The target was a DUF551 domain-containing protein from Pasteurellaceae, with the sequence: MSKENNGWVSVEDRLPAIETDVLGLCNVLGKELILIVSLELADDECYFVAINHNGPDYENAIDVTHWRPLPEPPKED

The starting binder was an antibody Fv: VH: EVQLVQSGAEVKKPGESLRISCKGSGYSFLMSAISWVRQMPGKGLEWMGRIWPYWGETNYSPSFQGHVTLSADKSISTAYLQWSSLKASDTAIYYCARKQDRDVPGFGSWGQGTLVTVSS VL: DIQMTQSPSSLSASVGDRVTITCRASQSVSDNVNWYQQKPGKAPKLLIYAADNLVSGVPSRFSGRLSGTDFTLTISSLQPEDFATYYCQQRYNLPYTFGQGTKVEIK

Predicted starting complex, target first:
């Protein structure tokens, strides 16, 4: 089986696809949070931003240590 | 802190191959592009190209397209500049460079330079 | 390619002089111009980014300005440690390009 940390991937090991919403383990104001984040490229850098479509990107780059794919929505069989 | 440490000086003959290296530390190697800059003796700075180490994607200056190859080894945080066949006009100092900080555009971090001498 | 035309190629100045170096872009580059200082045998050092923003730790005697496609670096009162070669660089489009450099020498 995979040696995944409960599905979490370290950004030092592997990055998600760019411009793709994922769950990110973040540090915001000293608190560890899980947010929906997206990896973006600009000016020779990759950086994560929170899924806040009302703000210009950038000034909201977030310190993300781990990520995982979004879970699929609940399904009824 | 960001540090870029380059391989040592090289003395080569025309037609020989060469690969020089730039090892990065103190930043996320996968999350930043790294550029190479040439400085011929007594001349100015010339941007040669950049590589995104995670994807291996490169952008070359037209002056260097087809003459050099940029590559990276993610497992040891190292970027490479390579020639398959050196020319005497390749005699120069070669720098690797990148941004120091995400918010400061420009090359704030530079390797110490690698002198490559190509003579018959 | 965007060409950065830097002038003068060299200049001689005395300690305390005001020195101005000009760089002209061949097309609009917005404010995407940086200035570097290089001393013999050393890697370049970033002084100014985005035309007029001073890098932390760089003395306030250095300043940058832009007008259209003309960019200037000014040293208000030249100091002994300022004798070096200076380069402008645009980062608006690939390939990134440098000016040819201005050597500032002691008179």
């Amino acid at each position: 089986m995979s040696k995944e940390n409960n599905g979490w991937v370290s950004v030092e090991d592997r990055l998600p696809a760019i411009e793709t919403d994922v769950l990110g383990l973040c540090n915001v104001l000293g608190k560890e949070l899980i947010l929906i984040v997206s990896l973006e490229l600009a000016d020779d850098e990759c950086y994560f931003v929170a899924i806040n479509h009302n703000g210009p990107d950038y000034e909201n780059a977030i310190d993300v240590t781990h990520w995982r794919p979004l879970p699929e929505p609940p399904k009824e069989d | 802190e960001v540090q870029l440490v380059q391989s040592g000086a090289e003395v080569k003959k025309p037609g020989e191959s060469l690969r020089i290296s730039c090892k990065g530390s103190g930043y996320s190697f996968l999350m930043s592009a790294i550029s190479w800059v040439r400085q011929m003796p007594g001349k100015g700075l010339e941007w040669m190209g950049r590589i995104w180490p995670y994807w291996g994607e490169t952008n070359y200056s037209p002056s260097f397209q087809g003459h050099v190859t940029l590559s990276a080894d993610k497992s040891i945080s190292t970027a490479y500049l390579q020639w398959s066949s050196l020319k005497a006009s390749d005699t120069a100092i070669y720098y690797c460079a990148r941004k120091q900080d995400r918010d400061v555009p420009g090359f704030g971090s530079w390797g110490q330079g690698t002198l490559v001498t190509v003579s018959s | 390619d965007i060409q950065m035309t830097q002038s003068p190629s060299s200049l001689s100045a005395s300690v305390g002089d005001r020195v101005t170096i000009t760089c002209r872009a061949s097309q609009s580059v917005s404010d995407n111009v940086n200035w570097y200082q290089q001393k013999p045998g050393k890697a370049p050092k970033l002084l100014i980014y985005a035309a007029d923003n001073l890098v932390s730790g760089v003395p306030s005697r250095f300043s940058g300005r832009l007008s259209g496609t003309d960019f200037t670096l000014t040293i208000s009162s030249l100091q002994p440690e300022d004798f070096a070669t200076y380069y402008c660089q645009q980062r608006y489009n690939l390939p990134y390009t440098f000016g040819q450099g201005t050597k500032v020498e002691i008179k």

The site centred on an acidic stretch, D43, D44 and E45, beside a largely nonpolar surface formed by L15, L41, C46 and F48. Target residues carry no prefix, while H: and L: mark the antibody's heavy and light chains, each numbered sequentially. All structures and effects on binding were computed, and none has been checked by experiment.

Step 1 made H:W52G/L:Y96S in the starting design. H:W52 had rested against L41, D44, E45 and C46, and L:Y96 had hydrogen-bonded to D44. The variant was predicted to bind about as strongly as its parent, which remained the current lead. Both sets of contacts disappeared, but the antibody shifted, bringing H:S28 onto V11 and H:P53 onto L41, perhaps in compensation.

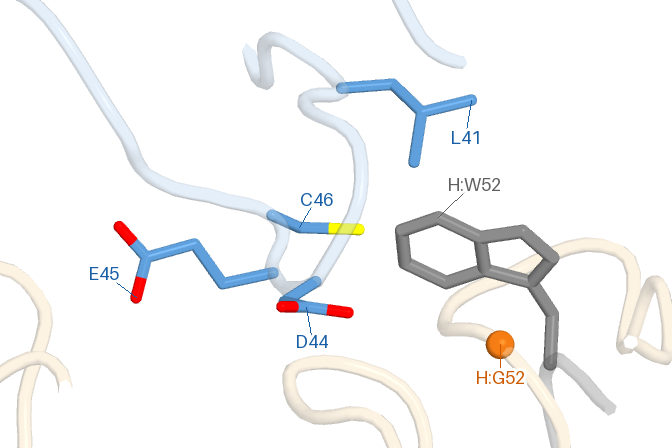
H:W52G beside L41, D44, E45 and C46, with the old side chain gray, the new one orange and target residues blue. Dashes in these pictures mark polar contacts in a single prediction; the text follows the consensus of the predictions, so the two can differ.

Step 2 introduced H:L30R/H:Y54K/H:F107R. H:L30 had brushed the V11–L15 loop and C46, H:Y54 had lain against R14 and L15 and hydrogen-bonded to the L15 backbone, and H:F107 had grazed D44. The substitutions were predicted to destabilize the complex greatly. No reliable binding geometry emerged, suggesting that added positive charge does not automatically suit an acidic target.

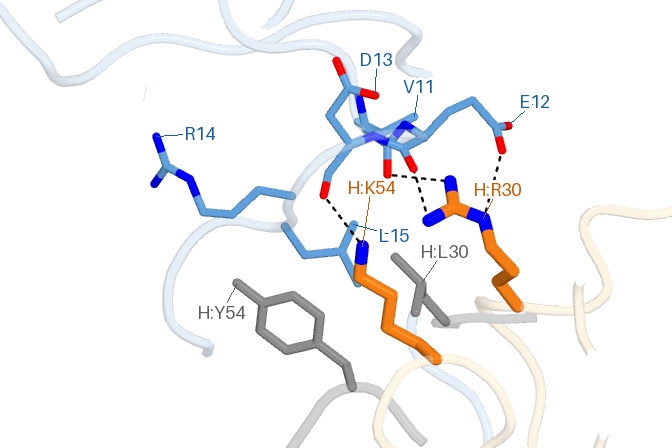
H:L30R/H:Y54K beside target residues V11 to L15.

Step 3 tried H:S35D/H:Y54K/L:Y96F, again replacing the tyrosine at R14 and L15. H:S35 had lightly touched D44, the hydrogen-bond partner of L:Y96. The set was classed as strongly affinity-reducing in the prediction. Its placement was uncertain, but a new carboxylate near D44 may have been repelled.

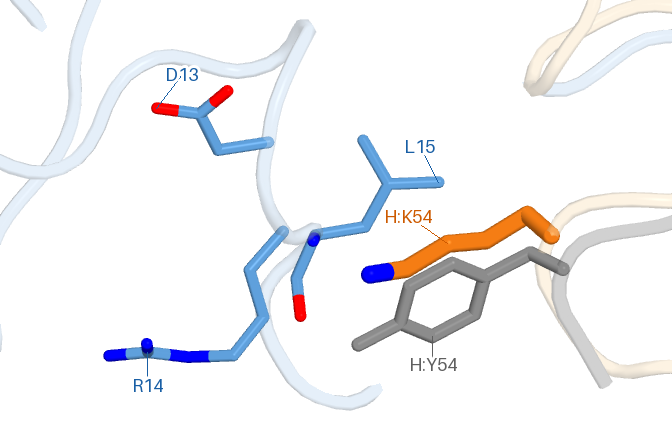
H:Y54K overlaid on the earlier pose, near D13, R14 and L15.

Step 4 made H:S28T/H:Y54D/H:D101S. Of the old residues, only H:Y54 had steady contacts, with R14 and L15. The variant was predicted to outperform the current lead by a wide margin, and replaced it. H:D54 kept the L15 contact and backbone hydrogen bond, H:T28 met V11, and H:S101 grazed E45. H:L30 settled against D13 and R14 and H:M31 reached Y47, although H:S32 lost its hydrogen bond to E45. Closer packing and removal of an acid near E45 may both have helped, but no substitution was tested alone.

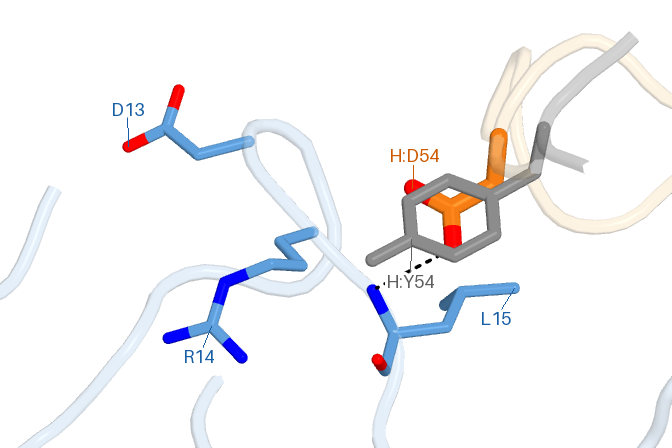
H:Y54D beside D13, R14 and L15.

Step 5 added H:A33D/L:R91V to this design. H:A33 had sat against D44, hydrogen-bonded backbone to backbone, and L:R91 had formed salt bridges with D43 and D44. The pair greatly weakened the modelled interaction. No dependable pose was found; an aspartate pressed against D44 would plausibly cause both crowding and repulsion.

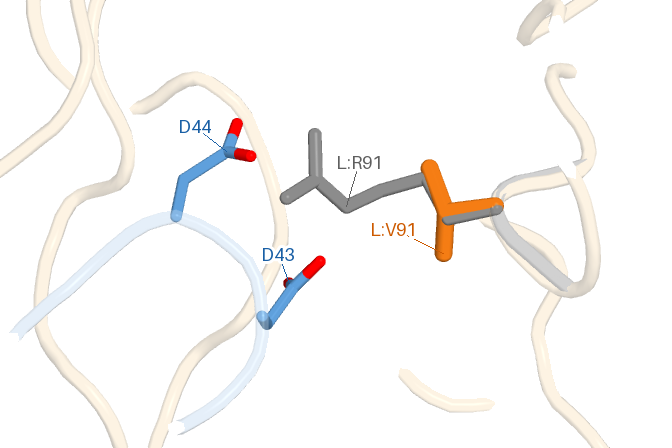
L:R91V overlaid on the earlier pose, near D43 and D44.

Step 6 tested L:S30K/L:R91A, replacing a serine with no steady contact and the arginine that bridged D43 and D44. The outcome for predicted engagement was an improvement, and the variant became the current lead. L:K30 made no lasting contact and L:A91 only skimmed D43. However, H:K99 gained a salt bridge to D44 and H:S32 regained E45, while H:R102 lost contacts with E45 and A61. The light-chain arginine therefore seemed dispensable, possibly because H:K99 could serve both aspartates.

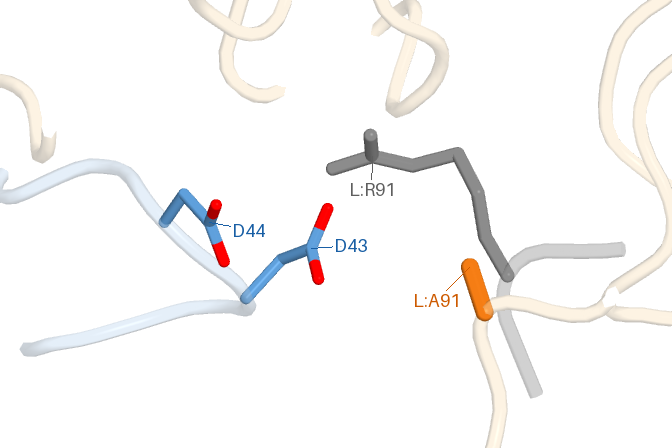
L:R91A beside D43 and D44.

Step 7 evaluated H:T28V/H:L30V/H:W52N. H:T28 had touched V11, H:L30 had lain along E12 to L15, and H:W52 had covered L41 and D44 to C46. This binder was expected to bind far more weakly than the current lead, and could not be placed reliably. Since loss of the tryptophan had been tolerated in step 1, the changes along the V11–L15 loop may have contributed.

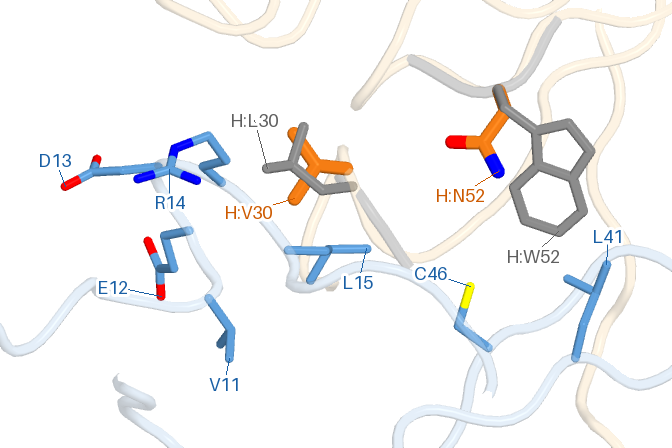
H:W52N/H:L30V overlaid on the earlier pose, near V11 to L15, L41 and C46.

Step 8 made H:R50I/H:S101N/H:R102V. H:R50 had formed a salt bridge with D44, H:S101 had grazed E45, and H:R102 had leaned on Y47 while hydrogen-bonding to the Y58 backbone. The computed outcome was a severely destabilized complex. No trustworthy structure resulted, but removing two arginines probably cost attraction to the acidic site.

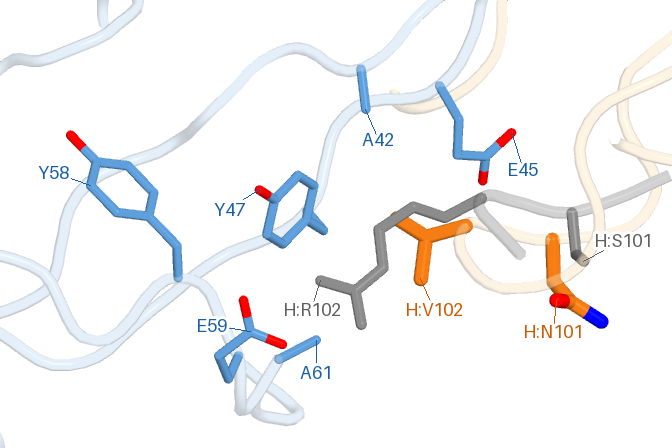
H:R102V/H:S101N near E45, Y47, Y58 and A61.

Step 9 combined H:M31R/H:D54Y. H:M31 had nestled among L15, C46, Y47 and F48, pairing its backbone with that of C46, and H:D54 had engaged L15. The mutant was predicted to be sharply affinity-reducing. H:R31 kept only L15 of those partners and hydrogen-bonded to the V11 backbone, while H:Y54 preserved the L15 contacts. H:W55 gained nonpolar contacts, but H:T28 and H:L30 lost contacts with V11 to D13. A likely cause was a charged side chain on a surface suited to methionine, although the restored tyrosine may have shared the blame.

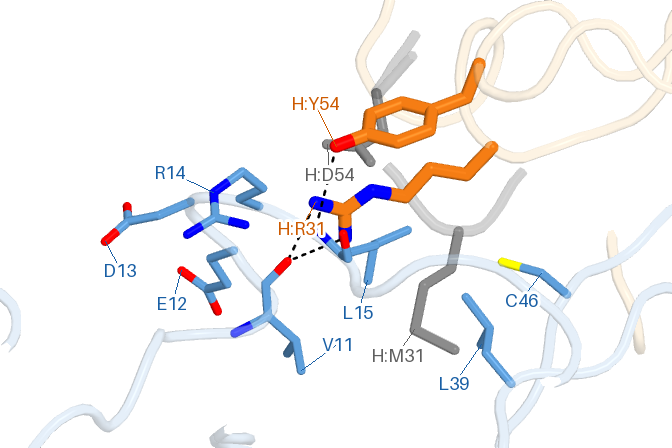
H:M31R/H:D54Y near V11 to L15, L39 and C46.

Step 10 introduced H:A33K/H:D54L/H:R98N. H:A33 had adjoined D44, H:D54 had bonded to the L15 backbone, and H:R98 had made a salt bridge with E45. The current lead remained by far the better predicted binder. The variant had no convincing pose; lysine may have been too long for the alanine's place, and asparagine could not supply the lost charge.

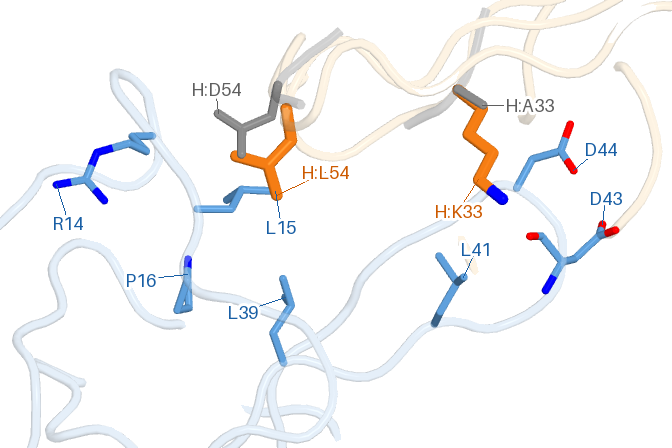
H:D54L/H:A33K overlaid on the earlier pose, near R14, L15, L41, D43 and D44.

Step 11 tried H:S32G/H:D54R/H:R102Q. The serine had hydrogen-bonded to E45, the aspartate had met L15, and the arginine had reached Y47 and Y58. Together the substitutions weakened the predicted interaction drastically. With the geometry unresolved, contacts could not explain the loss, though an arginine near R14 might have been repelled.

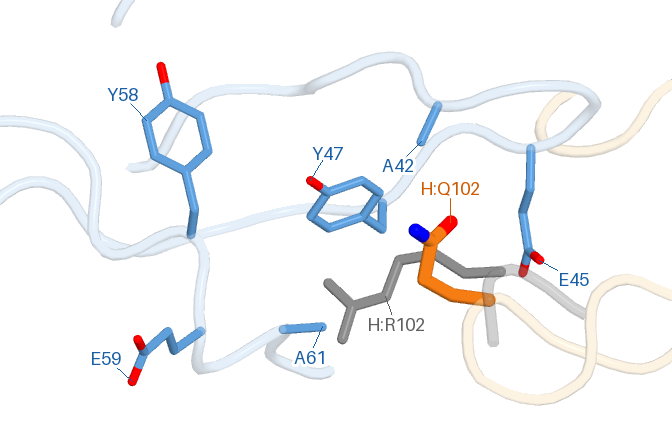
H:R102Q near E45, Y47, Y58 and A61.

Step 12 made H:R98Y/H:R102W/L:Y96W. H:R98 had paired with E45, H:R102 had contacted Y47 and Y58, and L:Y96 had hydrogen-bonded to D43 and D44. The result was a large loss in modelled engagement. No clear arrangement was obtained, but bulky aromatic rings were presumably poor replacements for positive charge here.

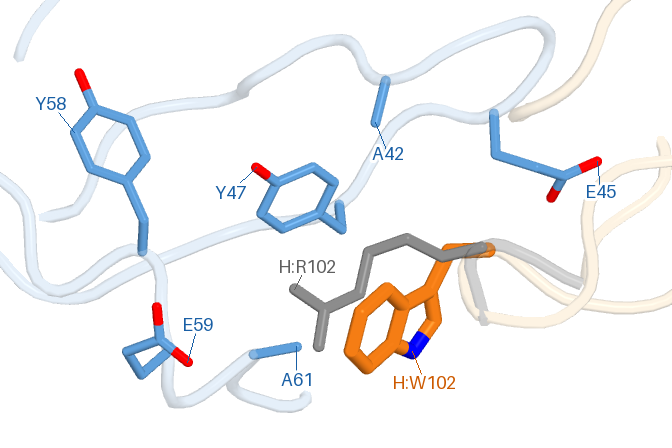
H:R102W overlaid on the earlier pose, near E45, Y47 and Y58.

Step 13 evaluated H:A33Y/H:D54L/H:R98H, at positions that had contacted D44, L15 and E45, respectively. This variant was predicted to bind much more weakly than the current lead, and its position was uncertain. As in step 10, crowding at D44 and loss of the E45 salt bridge were plausible causes, inseparable from the effect of H:D54L.

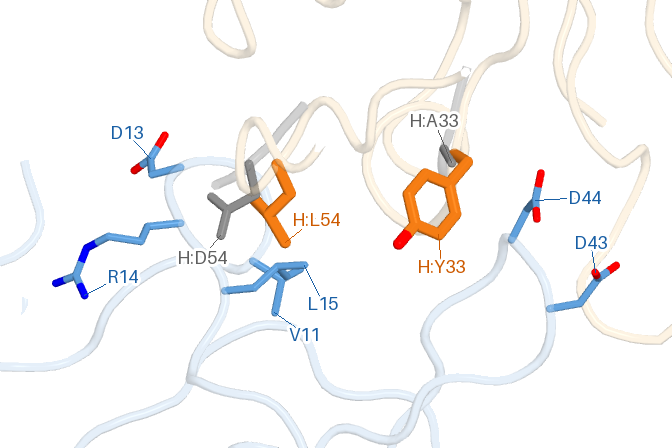
H:D54L/H:A33Y overlaid on the earlier pose, near R14, L15, D43 and D44.

Step 14 tested H:L30E/H:R98G, replacing the leucine along E12 to L15 and the arginine paired with E45. The modelled complex was greatly destabilized. Neither new residue held a contact, and the antibody moved: H:W55 gained L15, P16 and L39, while H:T28 left V11, H:M31 left F48 and H:W52 left C46. Repulsion of the glutamate by E12 and D13 may have compounded the missing salt bridge.

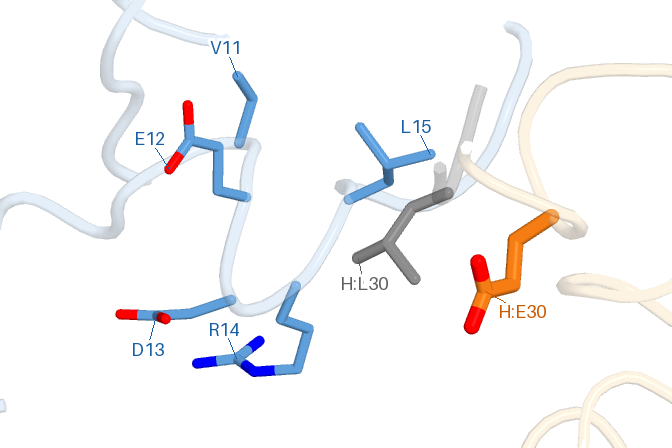
H:L30E beside target residues V11 to L15.

Step 15 made H:L30I/L:Y96N, changing the same leucine and the tyrosine bonded to D43 and D44. The prediction was roughly affinity-neutral, and the current lead was retained. H:I30 kept the leucine's contacts, whereas L:N96 made no steady ones. New hydrogen bonds joined H:T28 to E12 and H:R50 to the D43 backbone. Isoleucine apparently supplied equivalent nonpolar bulk, and the tyrosine again seemed replaceable.

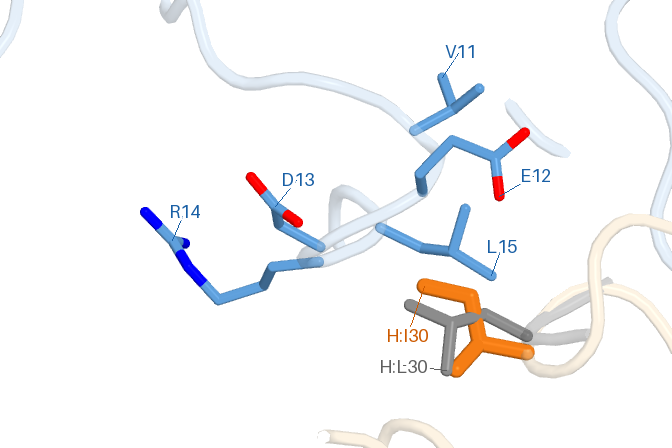
H:L30I beside target residues V11 to L15.

Step 16 introduced H:K99S/H:S101Y/L:Y96D. H:K99 had formed salt bridges with D43 and D44, L:Y96 had hydrogen-bonded to both, and H:S101 had brushed E45. The current lead was predicted to be much the better binder. H:S99 hydrogen-bonded to E45 instead, and the other new residues held no contact. Removing a positive charge and adding a negative one near the aspartates probably spoiled the electrostatic match.

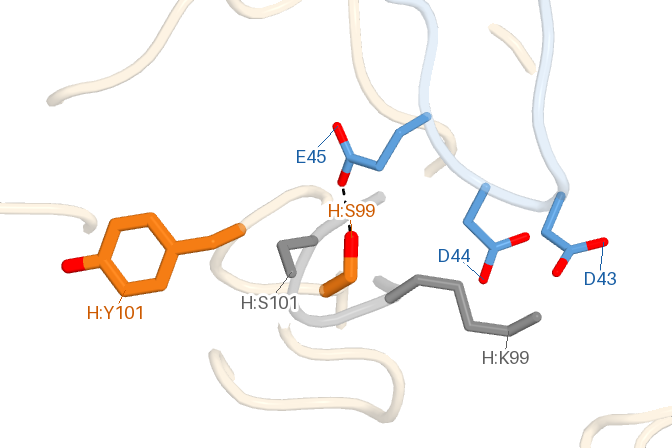
H:K99S/H:S101Y beside D43, D44 and E45.

The best design overall came from step 6, carried H:S28T/H:Y54D/H:D101S/L:S30K/L:R91A, and was predicted to bind far better than the start: VH: EVQLVQSGAEVKKPGESLRISCKGSGYTFLMSAISWVRQMPGKGLEWMGRIWPDWGETNYSPSFQGHVTLSADKSISTAYLQWSSLKASDTAIYYCARKQSRDVPGFGSWGQGTLVTVSS VL: DIQMTQSPSSLSASVGDRVTITCRASQSVKDNVNWYQQKPGKAPKLLIYAADNLVSGVPSRFSGRLSGTDFTLTISSLQPEDFATYYCQQAYNLPYTFGQGTKVEIK

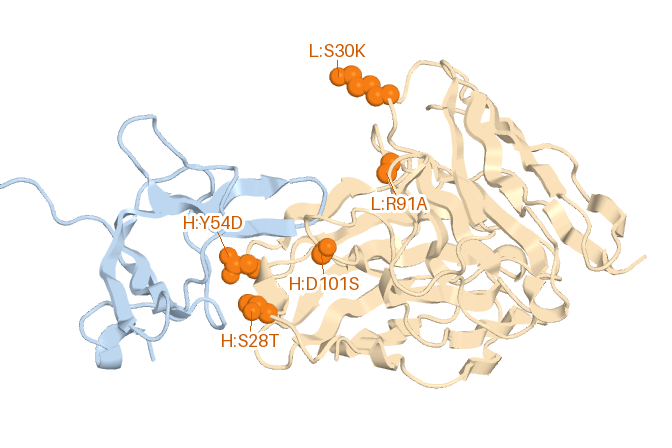
The final complex, with the target pale blue, the binder pale orange and side chains that differ from the start as orange spheres.

Against this target, the predictions favored well-placed positive charges at the acidic stretch: H:R50 at D44, H:R98 at E45 and H:K99 at D43 and D44, with H:R102 nearby on Y47. They also favored small residues at H:32 and H:33, methionine at H:31 against L15 and C46 to F48, and leucine or isoleucine at H:30. The backbones of H:M31 and H:A33 paired with the target's, while H:T28 and H:D54 met V11 and L15. L:R91, L:Y96 and even H:W52 could be replaced in some combinations.

The predictions disfavored variants that removed the basic heavy-chain residues, enlarged H:A33, placed charge at H:30 or H:31, or replaced H:D54. Because substitutions always came in groups, each of these preferences remained an inference.